Target, a 4'-phosphopantetheinyl transferase domain-containing protein from Bacillota: MRHHRRAVKIASCALAGRTGHEAGRALLAALYREETGLDLPPIAVAAGGKPYFPGSGWHFSVSHTQRHAFCALSRREVGIDAEELDRNVNLALAEKILSPGEKAQFDAAPDKRRALLTFWVLKEAQVKRTGEGLRGYPNGTDFSLDDPRVTEMDGCLVAVIE

Starting binder, a 78-residue minibinder: MVIEAENPDDDDVRRAVEIIREVVAENDNENVISDKLKRNGVEVLFVKYEDSEFTGARIFYIYFEANGKITLVKVTVR

Folding the sequences together gives this model.
């Protein structure tokens, strides 16, 4: 087993007829109860739009796609973002959002669609960790295509950043 | 509804913004929005729908091409 264990807990589910709101909130409530034994505390929204637990040492992030919801719960600030592998995207978007180093990796990648979505979920998870929301890119982020914080779950690329 | 656009004084951007306003007012499915924008002449590259699971705010990020430039429009619906 790992010698160092991350504190982040991750849960996922299909939407199953629920809205992303409903599924995401249910996931958070279930994960929070599993970790603490308690119902969800009050949730407020930071100036940048990030929801948080006021006065708590727990942090969370929620993401949903057309078909799935994902939730992360941690003792440290955390961001999660997911995209369905089959979602619509035009690859020309790479010109707008990738840094020069990321663009070079994208250009060399055999699966350009997967590469673009990989960088997208990483950038989104980073922004959600800080609570800043989506911005016009490129700026200071410069990820690697093989970043281990991206995994495939339920037909989605999922990034979790602490 | 609040709309924030890059290059807001560009005529092509303003035209696209009016179409975006109408489409997102009635839809929250990224694929439906993308298809409707394309049918109305917006060269859309990517639609991201994001909502605050806990406040009900709904946010749309729409990347589209205007005058050979990729432009971002953010729509916030509260």
């Amino acid at each position: 087993m790992r010698h160092h264990r991350r504190a982040v807990k991750i849960a996922s589910c299909a939407l199953a007829g629920r809205t992303g709101h409903e599924a995401g909130r249910a996931l958070l409530a279930a994960l929070y109860r599993e970790e603490t034994g308690l119902d969800l505390p009050p949730i407020a929204v930071a100036a940048g739009g990030k929801p948080y637990f006021p006065g708590s040492g727990w942090h969370f992030s929620v993401s949903h796609t057309q078909r799935h919801a994902f939730c992360a719960l941690s003792r440290r600030e955390v961001g999660i973002d997911a995209e369905e592998l089959d979602r619509n995207v035009n690859l020309a978007l790479a010109e707008k959002i990738l840094s020069p180093g990321e663009k070079a990796q994208f250009d060399a990648a055999p699966d350009k669609r997967r590469a673009l979505l990989t960088f997208w979920v990483l950038k989104e998870a980073q922004v959600k960790r800080t609570g800043e929301g989506l911005r016009g890119y490129p700026n200071g982020t410069d990820f690697s295509l093989d970043d281990p914080r991206v995994t495939e779950m339920d037909g989605c690329l999922v990034a979790v950043i602490e | 509804m609040v709309i924030e656009a890059e290059n807001p004084d560009d005529d092509d951007v303003r035209r696209a913004v009016e179409i975006i306003r109408e489409v997102v007012a009635e839809n929250d499915n990224e694929n439906v929005i993308s298809d409707k924008l394309k049918r109305n002449g917006v060269e859309v590259l990517f639609v991201k729908y994001e909502d605050s699971e806990f406040t009900g705010a709904r946010i749309f990020y729409i990347y589209f091409e205007a005058n050979g430039k990729i432009t971002l429009v953010k729509v916030t619906v509260r």

The site runs from the target's H21 and H64, with nonpolar I43, P51 and F60 nearby, past acidic D81 and E83 to the R87–N90 loop and helical residues L93, K96 and W120. The binder lays its second strand along this surface, making backbone hydrogen bonds with that loop. All structures and outcomes here are computed, and none has been tested experimentally. Each design mutates the reference, the best binder so far, and is compared with it.

The first design combines E30Q and E50D. Binder E30 forms a salt bridge with target R87 but sits near E83, and binder E50 lies near the similarly charged target E124. With both mutations adopted, the binder is predicted to bind about as before. Q30 rests against target Q66, and D50 only grazes K128. Losing an attraction along with the repulsions may leave little net change.

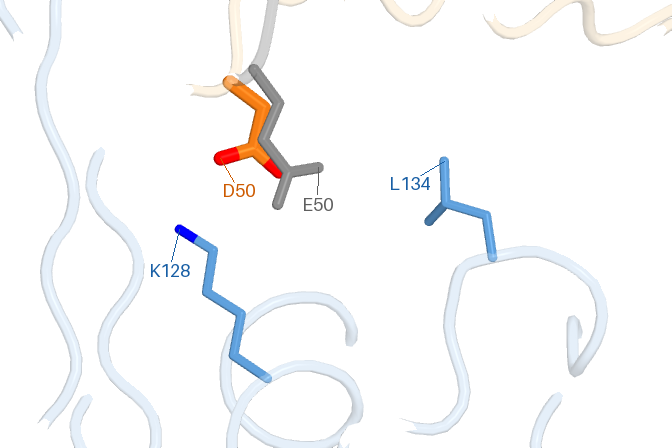
E50D beside target K128 and L134, with the old side chain in gray, the new one in orange and target residues in blue. Each close-up shows one of several predicted models, with close polar atoms joined by dashes; the text follows the consensus of the predictions, so the two can differ.

Y63I replaces a third-strand tyrosine that lies against target L93, K96, I97 and W120. The mutation weakens predicted binding. Isoleucine reaches only L93 and W120, suggesting that the longer aromatic side chain is needed to span this patch.

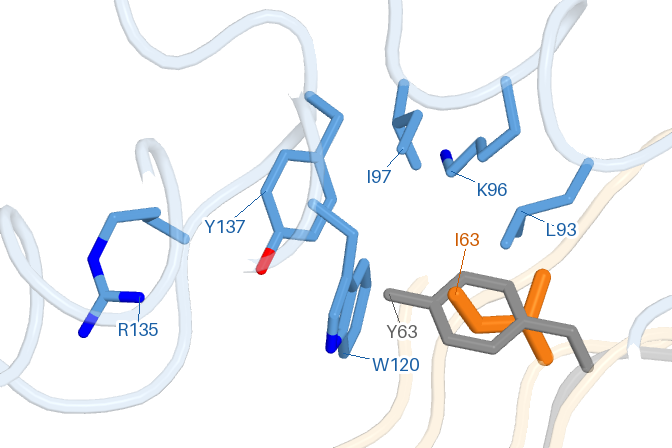
Y63I with target L93, K96, I97 and W120.

The next design pairs F46R with T55V. Binder F46, on the second strand, nestles among target R87, V89, L93 and W120, while loop residue T55 touches target V45. Predicted affinity is sharply down. V55 keeps its contact. R46 gains a salt bridge to target E83 but leaves V89 and brings positive charge close to R87, and the binder's backbone hydrogen bonds to R87 and N90 disappear. A charge in this largely nonpolar pocket is the likelier cause, although the mutations are not separated.

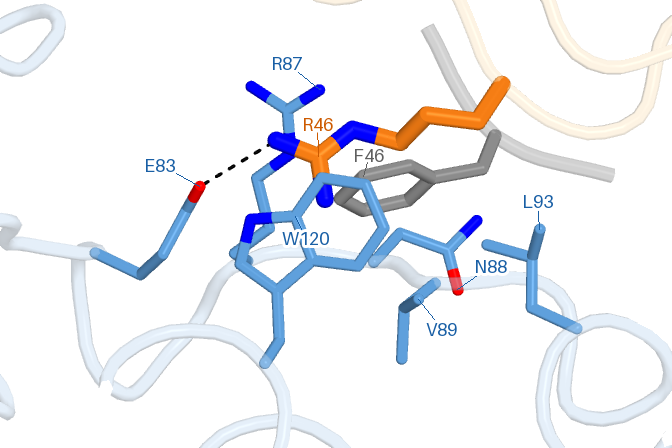
F46R with target E83, R87, V89, L93 and W120.

Y49R and F54V are introduced together. Binder Y49 only brushes target H64, whereas loop residue F54 contacts target R25, L28, I43, P51 and F60. The effect on predicted binding is positive, and this design becomes the reference. R49 lightly touches target T19 and H64, and V54 sits against target I43 and V45. Binder D51 and S52 gain hydrogen bonds to target G20 and H21, and binder E53 now lies by target P51 and V62. Removing the bulky ring may let the loop settle differently, but neither mutation can be credited alone.

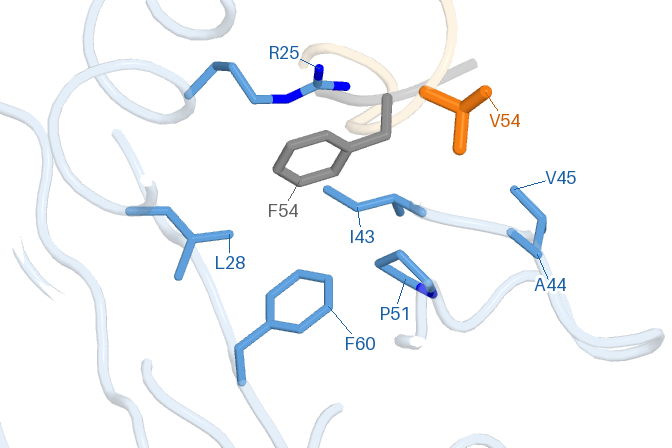
F54V with target R25, L28, I43, V45, P51 and F60.

E53D shortens that loop glutamate, which also makes a backbone hydrogen bond to target R25. In the model, the mutant looks about equal to the reference and is not kept. D53 retains these contacts and adds a backbone bond to target H21. Neither acid forms a salt bridge, so their length may matter little.

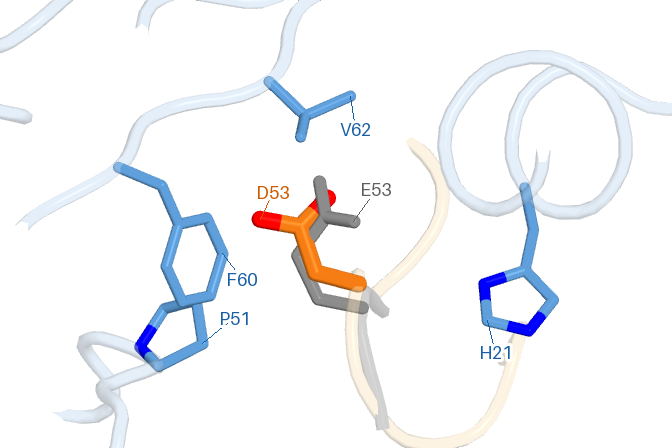
E53D with target H21, P51, F60 and V62.

A25N is then combined with E53D. Binder A25, in the first helix, has no lasting contact with the target, and E53 touches target R25, P51 and V62. The pair yields a much looser predicted binder. N25 also stays clear of the target, while D53 loses V62. Since E53D alone is neutral, A25N is implicated. The contacts do not explain so large a loss, but asparagine favors helices less than alanine and may disturb the binder's fold.

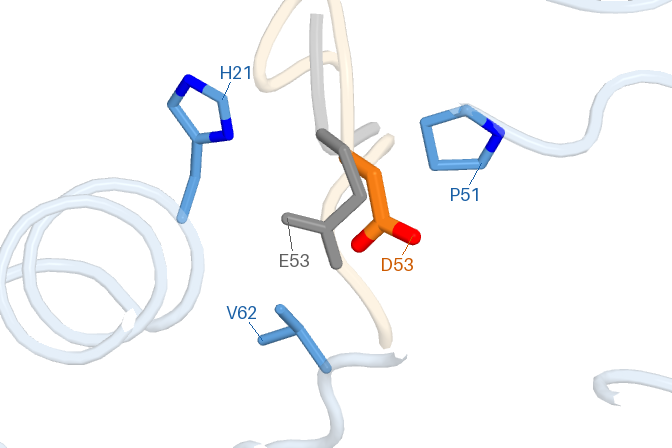
E53D, in the design with A25N, beside target H21, P51 and V62.

Another design joins E53D, at the same loop site, to I70A. Binder I70, on the fourth strand, lies against target K96 and bonds to it through the backbone. With this pair in place, the binder is expected to bind more loosely. A70 still touches K96 without that bond, and K96 trades its salt bridge with binder E6 for one with binder E65. D53 again loses target V62. As E53D is tolerated alone, the result suggests that isoleucine's bulk helps hold K96 in position.

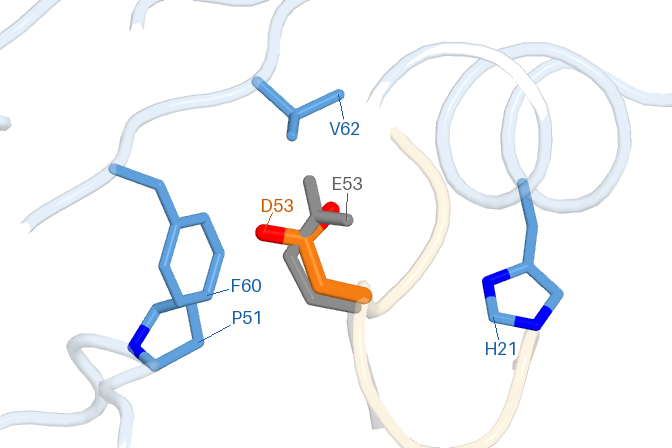
E53D, in the design with I70A, beside target H21, P51, F60 and V62.

L45N alters a second-strand leucine that pairs with the backbone of target N90 and touches N90 and A92. It greatly weakens predicted binding. N45 preserves the backbone pairing but loses A92, and binder N31 no longer bonds to target N88. Nonpolar cover beside the paired backbones appears important, and asparagine is also a poorer strand former.

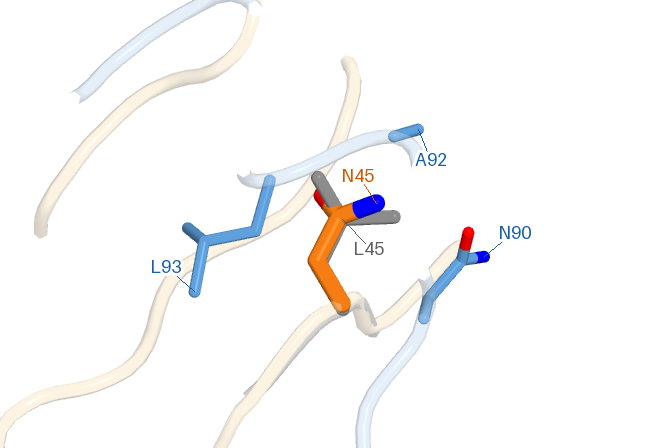
L45N with target N90, A92 and L93.

N29Y and V54Y place tyrosines in two binder loops, where N29 skims target Q66 and V54 meets target I43 and V45. Predicted affinity is down. Y29 makes no persistent contact. Y54 adds target A44, but binder D51 loses its hydrogen bond to target G20. That bond is also absent with the original F54, so a ring here may shift the loop, though N29Y could contribute to the loss.

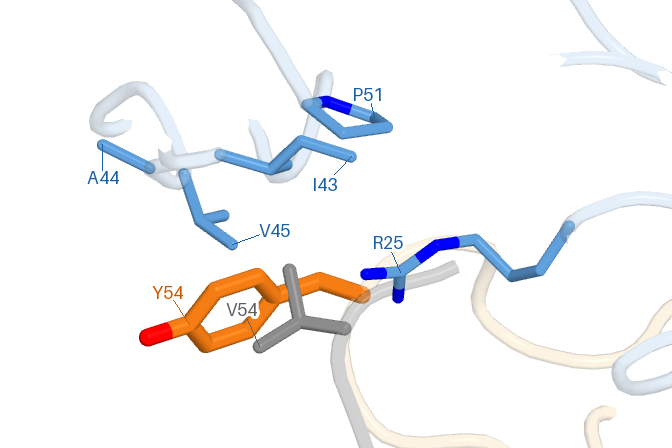
V54Y with target R25, I43, A44, V45 and P51.

R49K exchanges the second-strand arginine, which has only glancing contact with target T19 and H64. The effect on computed binding is negative. K49 keeps the charge and a light touch on H64 but no longer reaches T19. Arginine's longer reach may help, although such faint contacts offer little explanation.

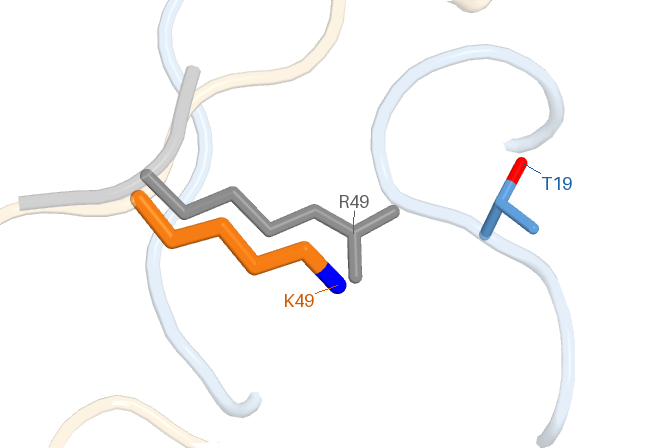
R49K beside target T19.

E6R reverses the charge of a binder loop residue that forms a salt bridge with target K96. The mutant looks like a step backward in predicted binding. R6 turns to the backbone of target L134 and Y137 and lies against Y137, while target N90 bonds to binder V44 in place of L45. The new contacts apparently do not make up for the lost bridge and altered strand pairing.

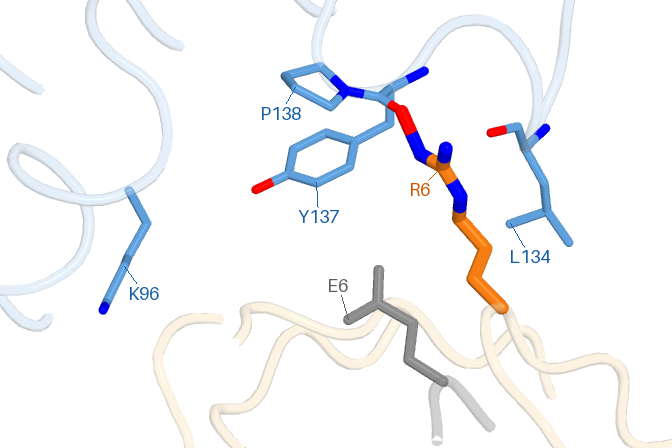
E6R with target K96, L134, Y137 and P138.

F46Y adds a hydroxyl to the binder ring seated among target R87, V89, L93 and W120. It yields a binder predicted to be roughly equivalent to the reference, which stays unchanged. Y46 keeps those contacts and hydrogen bonds to target E83 and W120, while binder E30 loses its bond to target Q66. The ring probably does most of the work, with the new bonds offset by the cost of removing water from polar groups.

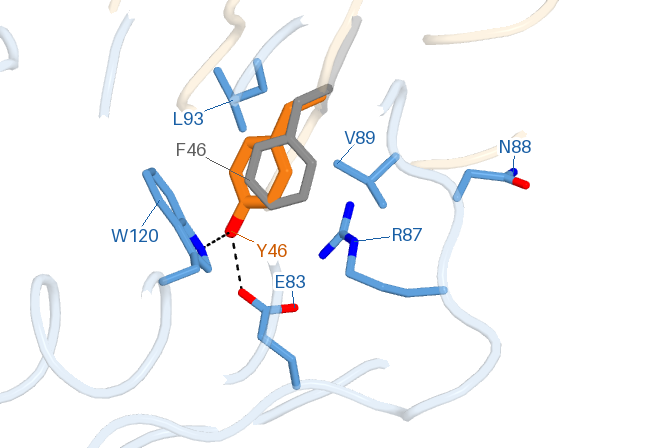
F46Y with target E83, R87, V89, L93 and W120.

E53L removes the charge from the binder loop residue next to target R25, P51 and V62. Once it is adopted, the binder is predicted to bind more tightly, and this design becomes the reference. L53 contacts target G24, R25, P51, F60 and V62, and its backbone bonds to H21. Leucine likely suits this mostly nonpolar hollow better than either glutamate or aspartate, filling it without burying a charge.

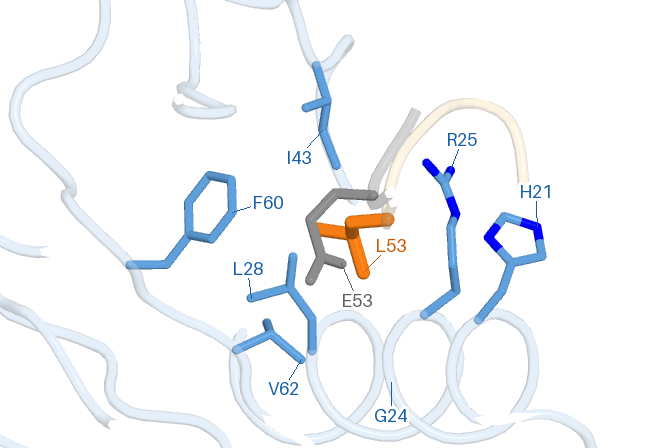
E53L with target H21, G24, R25, F60 and V62.

E6D keeps the charge of the binder's salt-bridge partner for target K96 but shortens it. The mutation weakens predicted binding. D6 loses the bridge and only grazes target R135, while binder Y63 and the I70 backbone also lose contacts with K96. Together with E6R, this suggests that the position needs both a negative charge and glutamate's reach.

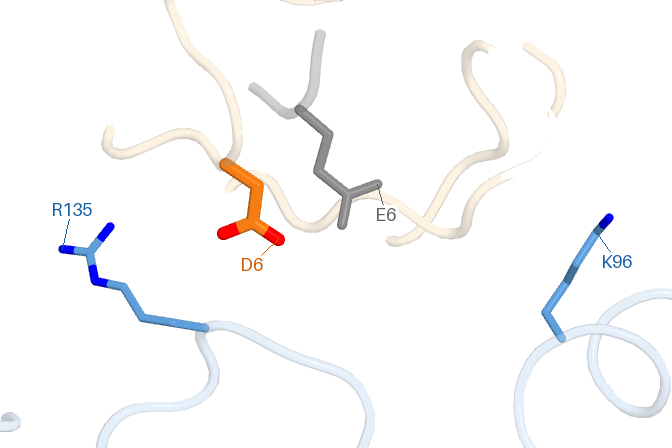
E6D with target K96 and R135.

D51N is combined with G56S. Binder D51, on the second strand, hydrogen bonds to the backbone of target G20 and H21 and contacts H64, while binder G56 just brushes H21. Predicted affinity falls steeply. N51 gains a hydrogen bond to H64 but loses those to G20 and H21, and S56 has no consistent contact. Aspartate probably caps the start of this target helix, where backbone NH groups favor a negative charge, although losing glycine's flexibility may also matter.

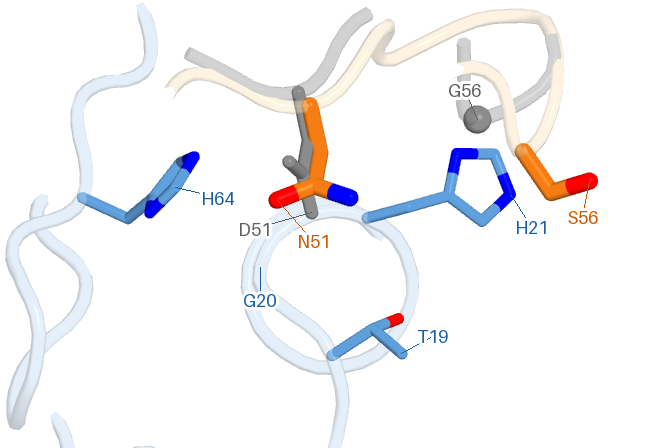
D51N and G56S with target T19, G20, H21 and H64.

D51I changes only the binder aspartate bonded to the backbone of target G20 and H21. The effect on predicted binding is strongly negative. I51 still touches target H21 and H64 and keeps the backbone bond to H64, but its side chain cannot accept hydrogen bonds. Binder L53 also loses target P51. This single mutation supports the inference that the helix-capping bonds are central to the interface.

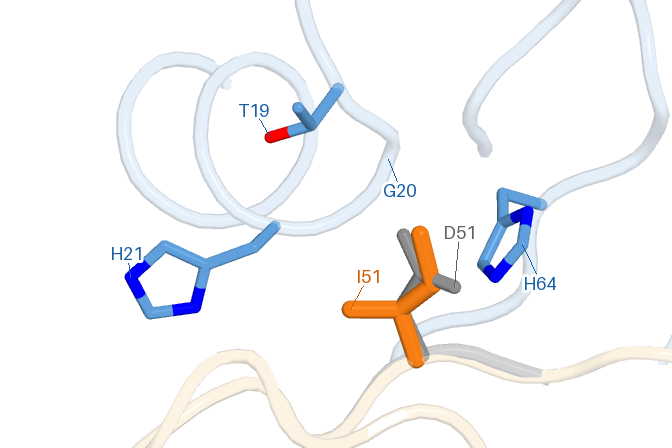
D51I with target T19, G20, H21 and H64.

The best design overall carries Y49R, E53L and F54V, and is predicted to bind far better than the starting binder, with a confidently modelled interface.

Final binder: MVIEAENPDDDDVRRAVEIIREVVAENDNENVISDKLKRNGVEVLFVKREDSLVTGARIFYIYFEANGKITLVKVTVR

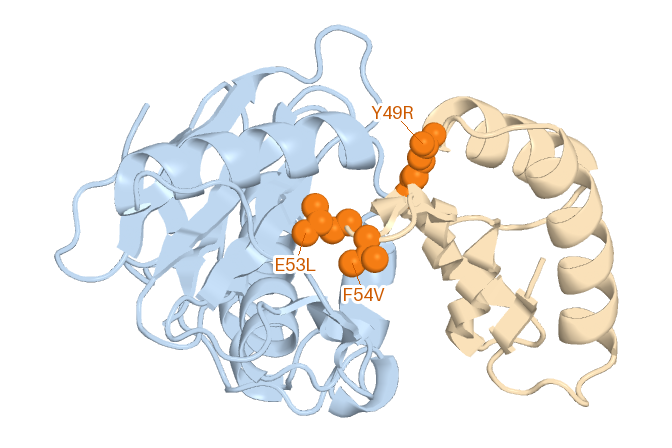
The final complex, with the target in pale blue, the binder in pale orange and side chains that differ from the start as orange spheres.

The predictions favor a binder whose second strand pairs with the target's R87–N90 loop, with leucine at position 45 against target A92 and an aromatic ring, phenylalanine or tyrosine, at 46 against target L93 and W120. Further along, they favor aspartate at 51 to bond with the target's G20–H21 backbone and leucine at 53 to fill the hollow by target P51, F60 and V62. Arginine is preferred to lysine at 49, and valine at 54 is favored, though never tested alone. Around target K96, the binder does best with glutamate at 6, tyrosine at 63 and isoleucine at 70. Binder K48 and E50 form salt bridges with target D81/E83 and K128, respectively, though their importance is not isolated.

The predictions argue against replacing the aspartate at 51, putting asparagine at 45 or shortening the side chains around target K96. Arginine at 46 and asparagine at helical position 25 are also best avoided, although both were tried only alongside other mutations.